A minibinder for a Bacillales HAD superfamily hydrolase

The binder covered a mostly helical surface of a HAD superfamily hydrolase (TIGR01549 family) from Bacillales, where leucines and aromatic rings lie among asparagines and charged side chains. The structures and outcomes described here were computed, so they are plausible predictions that no experiment has verified.

Target sequence: MAGIRAIIFDFDGTLFQTEQLAIPSFIKTFEQLKKDGYFIPILPSKQKMLGVIGMTLEKIWKELLPNLSKEAHEKANRYMLENELKGVKNGLGSLYPKVKETLKVLKESGYLLFIASNGLEFYVKNLANTFDIDHLFAQIYTAGEHQTKSKVDLVAKILKDYGIERAVMVGDRSSDIEAGKVNNLPTIGCDFGFADDHELIGADIKIQSFDQLPHAIHQIL

Starting binder, 86 residues: SLEELKEVYEKLFRLASEFKRFAREGDSDKAKKAKRKEDEEYEEFEEEERKNKDDDDDDEDEKKMVFVIIFLYEMAEKKYKKYINN

The binder's first helix lay along target F122, K125, N129 and D134, and its third ran past target R78, L81, L85 and K89. Each design was compared with the parent sequence, the best one found up to that point.

With V68Q in its third helix, the binder was predicted to be a tighter partner. Glutamine kept valine's packing against target L81 and F122 and added backbone-mediated hydrogen bonds with target Y123 and N126, while binder Y9 gained bonds to the target backbone. The site apparently rewarded a polar tip within its hydrophobic surroundings. This design became the parent sequence.

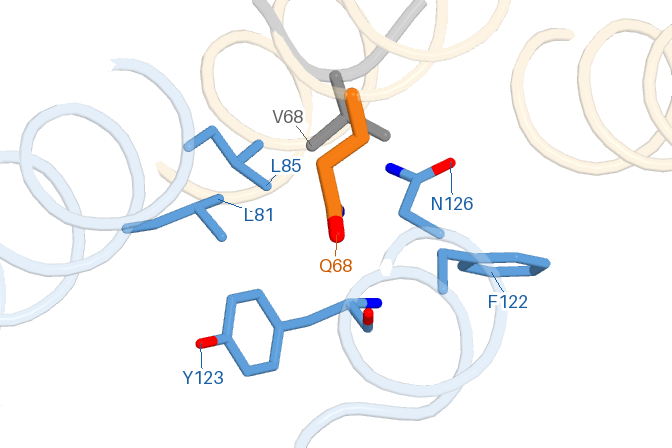
V68Q, with the old side chain gray, the new one orange, and target L81, L85, F122, Y123 and N126 blue. Dashes in these pictures mark polar contacts in a single prediction; the text goes by what most predictions agree on, which may be fewer bonds.

K6R was about neutral for predicted binding and was not kept. This first-helix residue still rested on target F122, and arginine added a salt bridge to target E121, perhaps too exposed to water to be worth much.

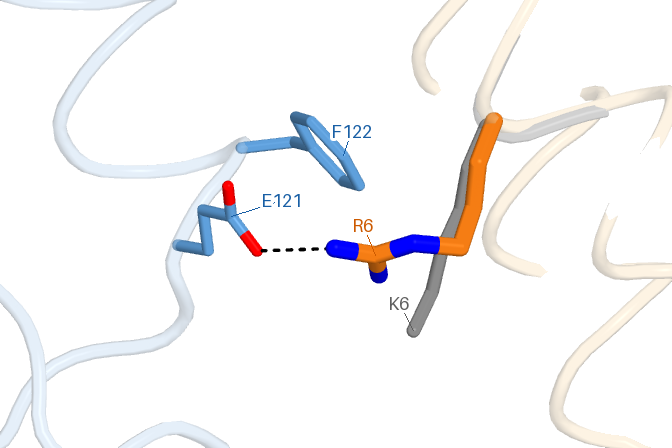
K6R beside target E121 and F122.

K6D/R24K/E38Q/E60D destabilized the modelled complex. Binder position 24 gave up packing on target H135 and put its positive charge near target K104, a plausible cost that was not tested alone. Binder D6 still touched target F122, binder D60 kept the salt bridge to target R78, and position 38 made no lasting contact.

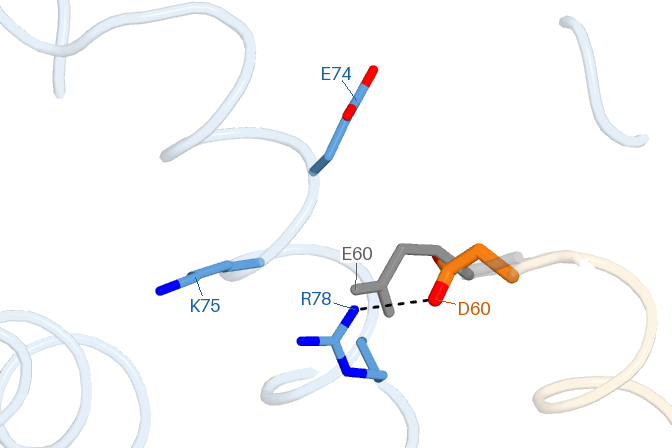
E60D with target E74, K75 and R78.

Q68M brought a large decrease in predicted binding. Methionine packed on target L81 and F122 but lost the hydrogen bonds with Y123 and N126, and binder K6 and Y9 shed contacts too. Since methionine and glutamine are similar in size, the amide was probably what mattered.

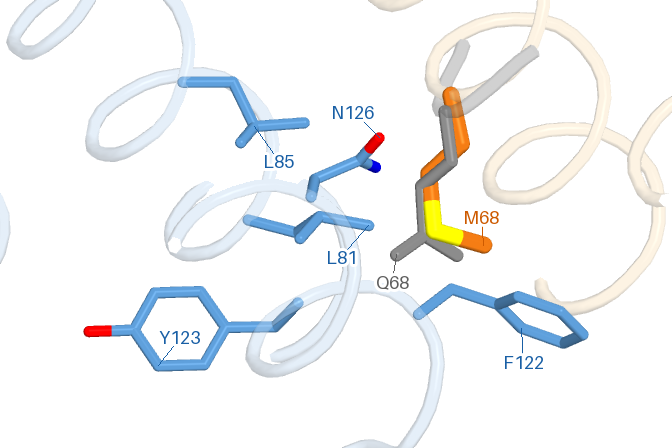
Q68M among target L81, L85, F122, Y123 and N126.

Y9I/Q68Y/F71Y/K79H was computed to be unfavorable. Binder I9 retained only packing on target F122, binder Y71 only that on target L85, and binder H79 lost the lysine's links to target N129 and D132. Tyrosine at 68 still packed and bonded to the target backbone. The losses were too widespread to blame on one replacement.

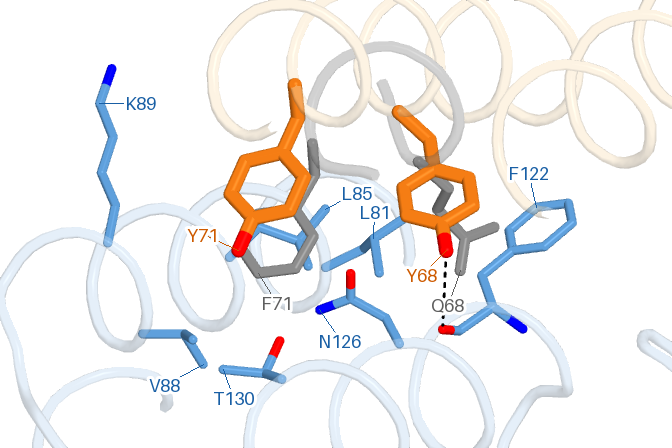
Q68Y and F71Y with target L85, V88, K89, F122 and N126.

Carrying Y42F/K51R/K64V/Q68V, the binder was expected to be a looser partner. Positions 42 and 51, in the second helix, stayed clear of the target. Both new valines lost contact with target L81, and the salt bridge from 64 to target E145 disappeared along with the hydrogen bonds at 68. Two short side chains may have left this patch poorly covered.

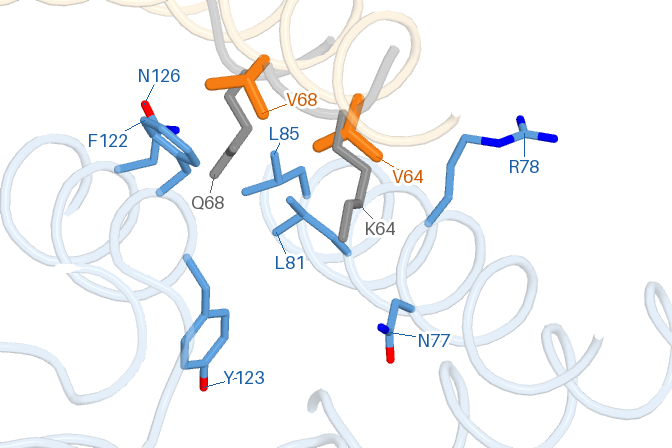
Q68V and K64V with target R78, L81, F122, Y123 and N126.

E74D greatly hindered predicted binding, although this third-helix residue kept its salt bridge to target K89. Elsewhere, binder Y9 lost contacts with target K125 and N126, while binder M75 gained one with target K89. The shorter acid may have shifted the binder to preserve the bridge, but the contacts did not fully explain so large a drop.

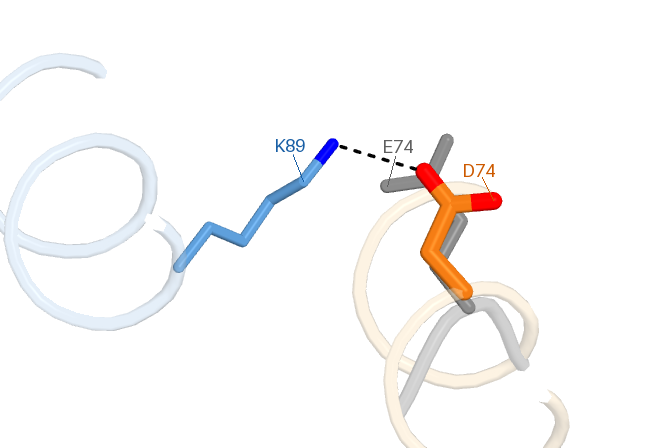
E74D beside target K89.

K64G/F67M/Q68M/F71M was strongly destabilizing in the model. Glycine only grazed target L81, and two aromatic rings on the third helix gave way to flexible chains that no longer reached target K86 and K89. The set included Q68M, already very costly alone, so the share of the other replacements was unclear.

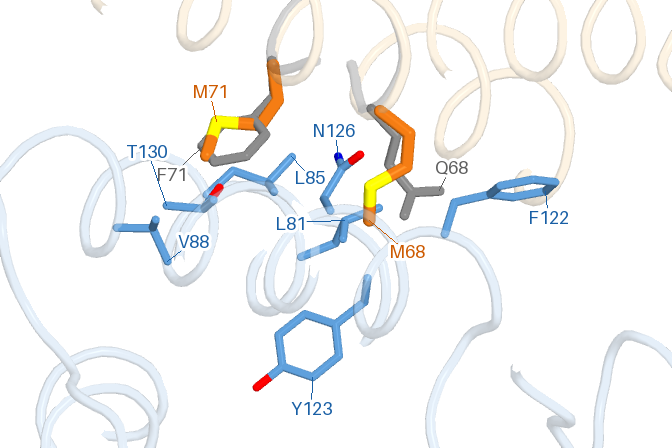
Q68M and F71M with target L81, L85, V88, F122 and N126.

K30E/K64M/M65L/Q68V produced little change in predicted binding, and the parent sequence stayed. Valine again forfeited the hydrogen bonds at 68, but binder M64 packed against target R78, L81 and L120, possibly compensating. Binder L65 kept the contact with target F122, and position 30 lay outside the interface. No single replacement could be credited with the balance.

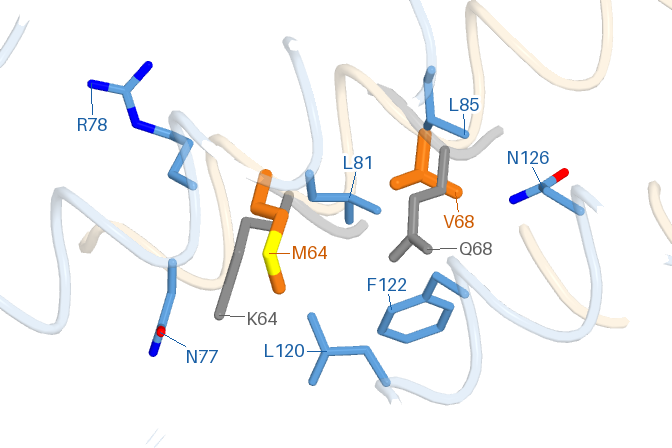
K64M and Q68V with target R78, L81, L120 and F122.

E10N had essentially no computed effect and was dropped. On the first helix, glutamate had bridged to target K125 while sitting near the like charge of target E121. Asparagine only brushed the surface, so the lost attraction and relieved repulsion may have cancelled.

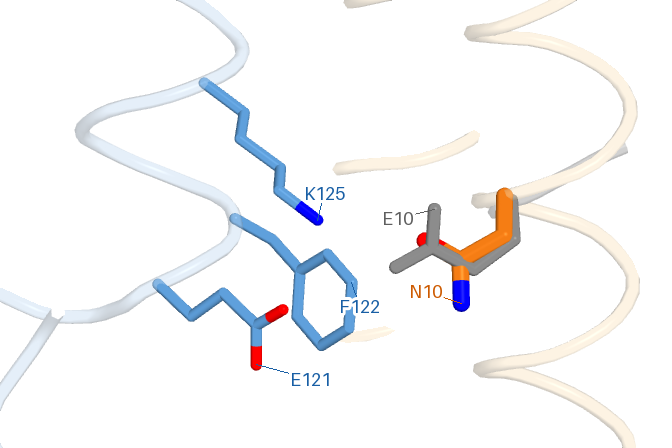
E10N with target E121, F122 and K125.

Given K64N, the binder was predicted to remain much the same partner, and this too was not kept. Asparagine held on to target L81 but lost R78 and the bridge to E145, suggesting that the lysine's charge was dispensable. New polar contacts from binder K6 and Q68 to target E121 may have offset the loss.

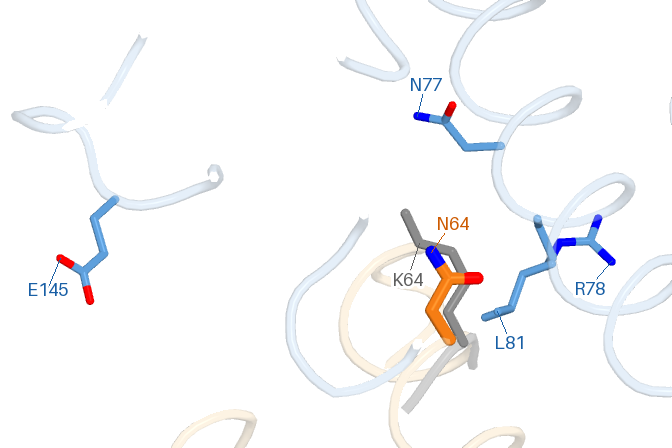
K64N with target N77, R78, L81 and E145.

Y9W helped predicted binding and joined Q68 in the parent sequence. Like tyrosine, tryptophan lay against target F122, K125 and N126 and hydrogen-bonded to N126, though the bonds to the target backbone were lost. Binder Q68 meanwhile gained packing on target Y123 and a hydrogen bond to N126. The larger ring perhaps seated both helices better.

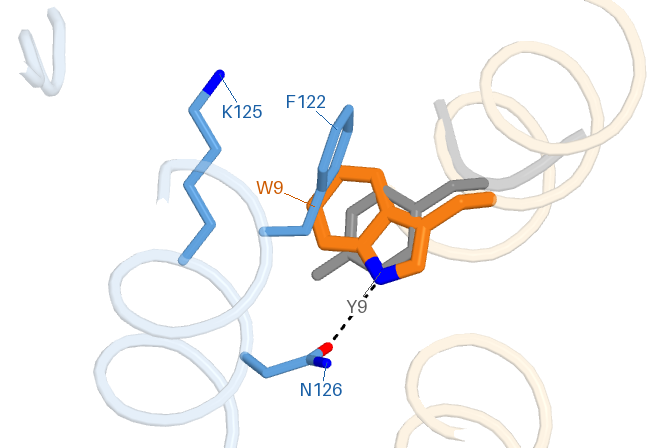
Y9W against target F122, K125 and N126.

D59T was roughly neutral for the modelled complex and was left behind. Neither side chain at this binder loop position engaged the target consistently.

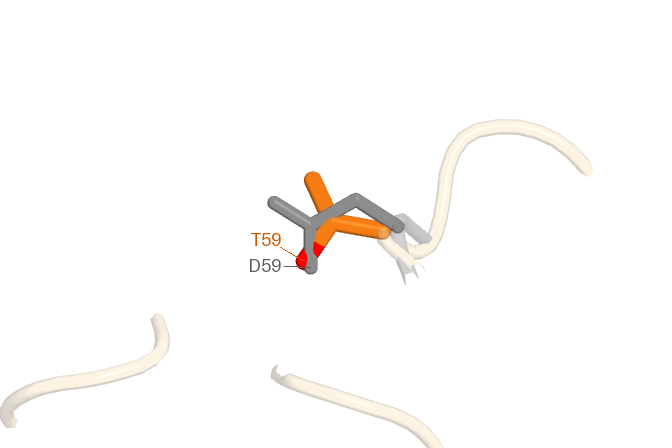
D59T, with no target residue near enough to be drawn.

D61S/K64M/F67L/I70E gave an increase in predicted binding, and all four third-helix replacements entered the parent sequence. Serine removed an acid near target E145, while methionine gave up the bridge to that residue but kept packing on target N77, R78 and L81. Leucine settled on target L81 and E82, and position 70 remained out of contact. Binder F71 now reached target L127, although binder Q68 lost its bond to the backbone of target Y123. Less repulsion and rearranged packing could both have contributed.

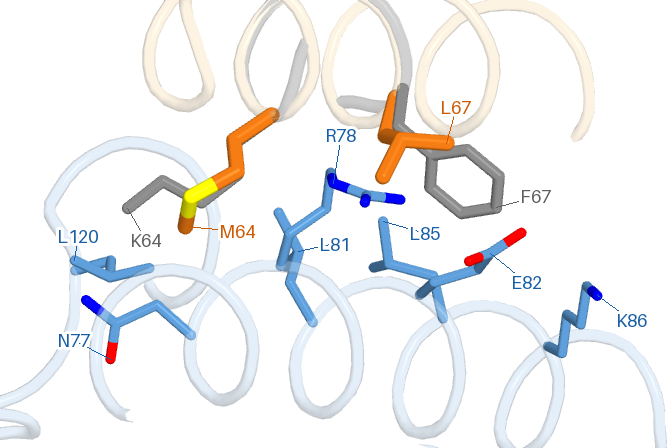
K64M and F67L with target N77, R78, L81, E82 and L85.

M64E/L72K/M75D/K78R was predicted to be highly unfavorable. The binder could not be placed reliably, so there were no new contacts to read. Three hydrophobic side chains had become charged, including the one at 64 that had covered target L81. Burying those charges would presumably be costly, but the cause was not isolated.

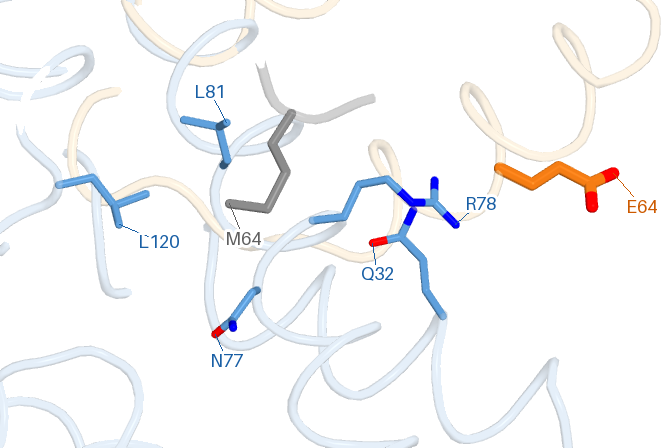
M64E, laid onto the parent's pose, with target N77, R78, L81 and L120.

The best design carried Y9W/D61S/K64M/F67L/V68Q/I70E. Its interface was modelled with confidence, and its predicted binding was far better than that of the start.

Final sequence: SLEELKEVWEKLFRLASEFKRFAREGDSDKAKKAKRKEDEEYEEFEEEERKNKDDDDDDESEKMMVLQIEFLYEMAEKKYKKYINN

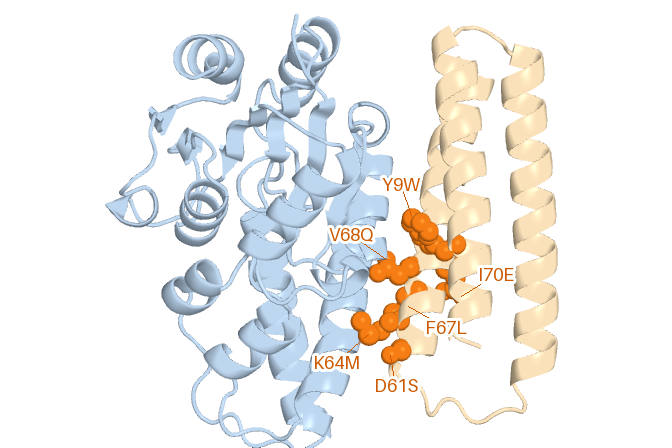
The final complex, with the target pale blue, the binder pale orange, and side chains that differ from the start as orange spheres.

The predictions favored a binder that combined packing with hydrogen bonds around target F122 and N126, using glutamine at binder position 68 and tryptophan at 9, the two gains shown by single replacements. Around them, the best design placed hydrophobic M64, M65, L67 and F71 over target L81, L85 and F122, though their individual worth was less certain. At the rim, binder E60 and E74 paired with target R78 and K89, and binder K20 and K79 met the acidic patch around target D132. The predictions argued against methionine at 68 and a shorter acid at 74 and, from combined replacements only, against stripping the ring from 9 or adding several charges to the third helix's hydrophobic face.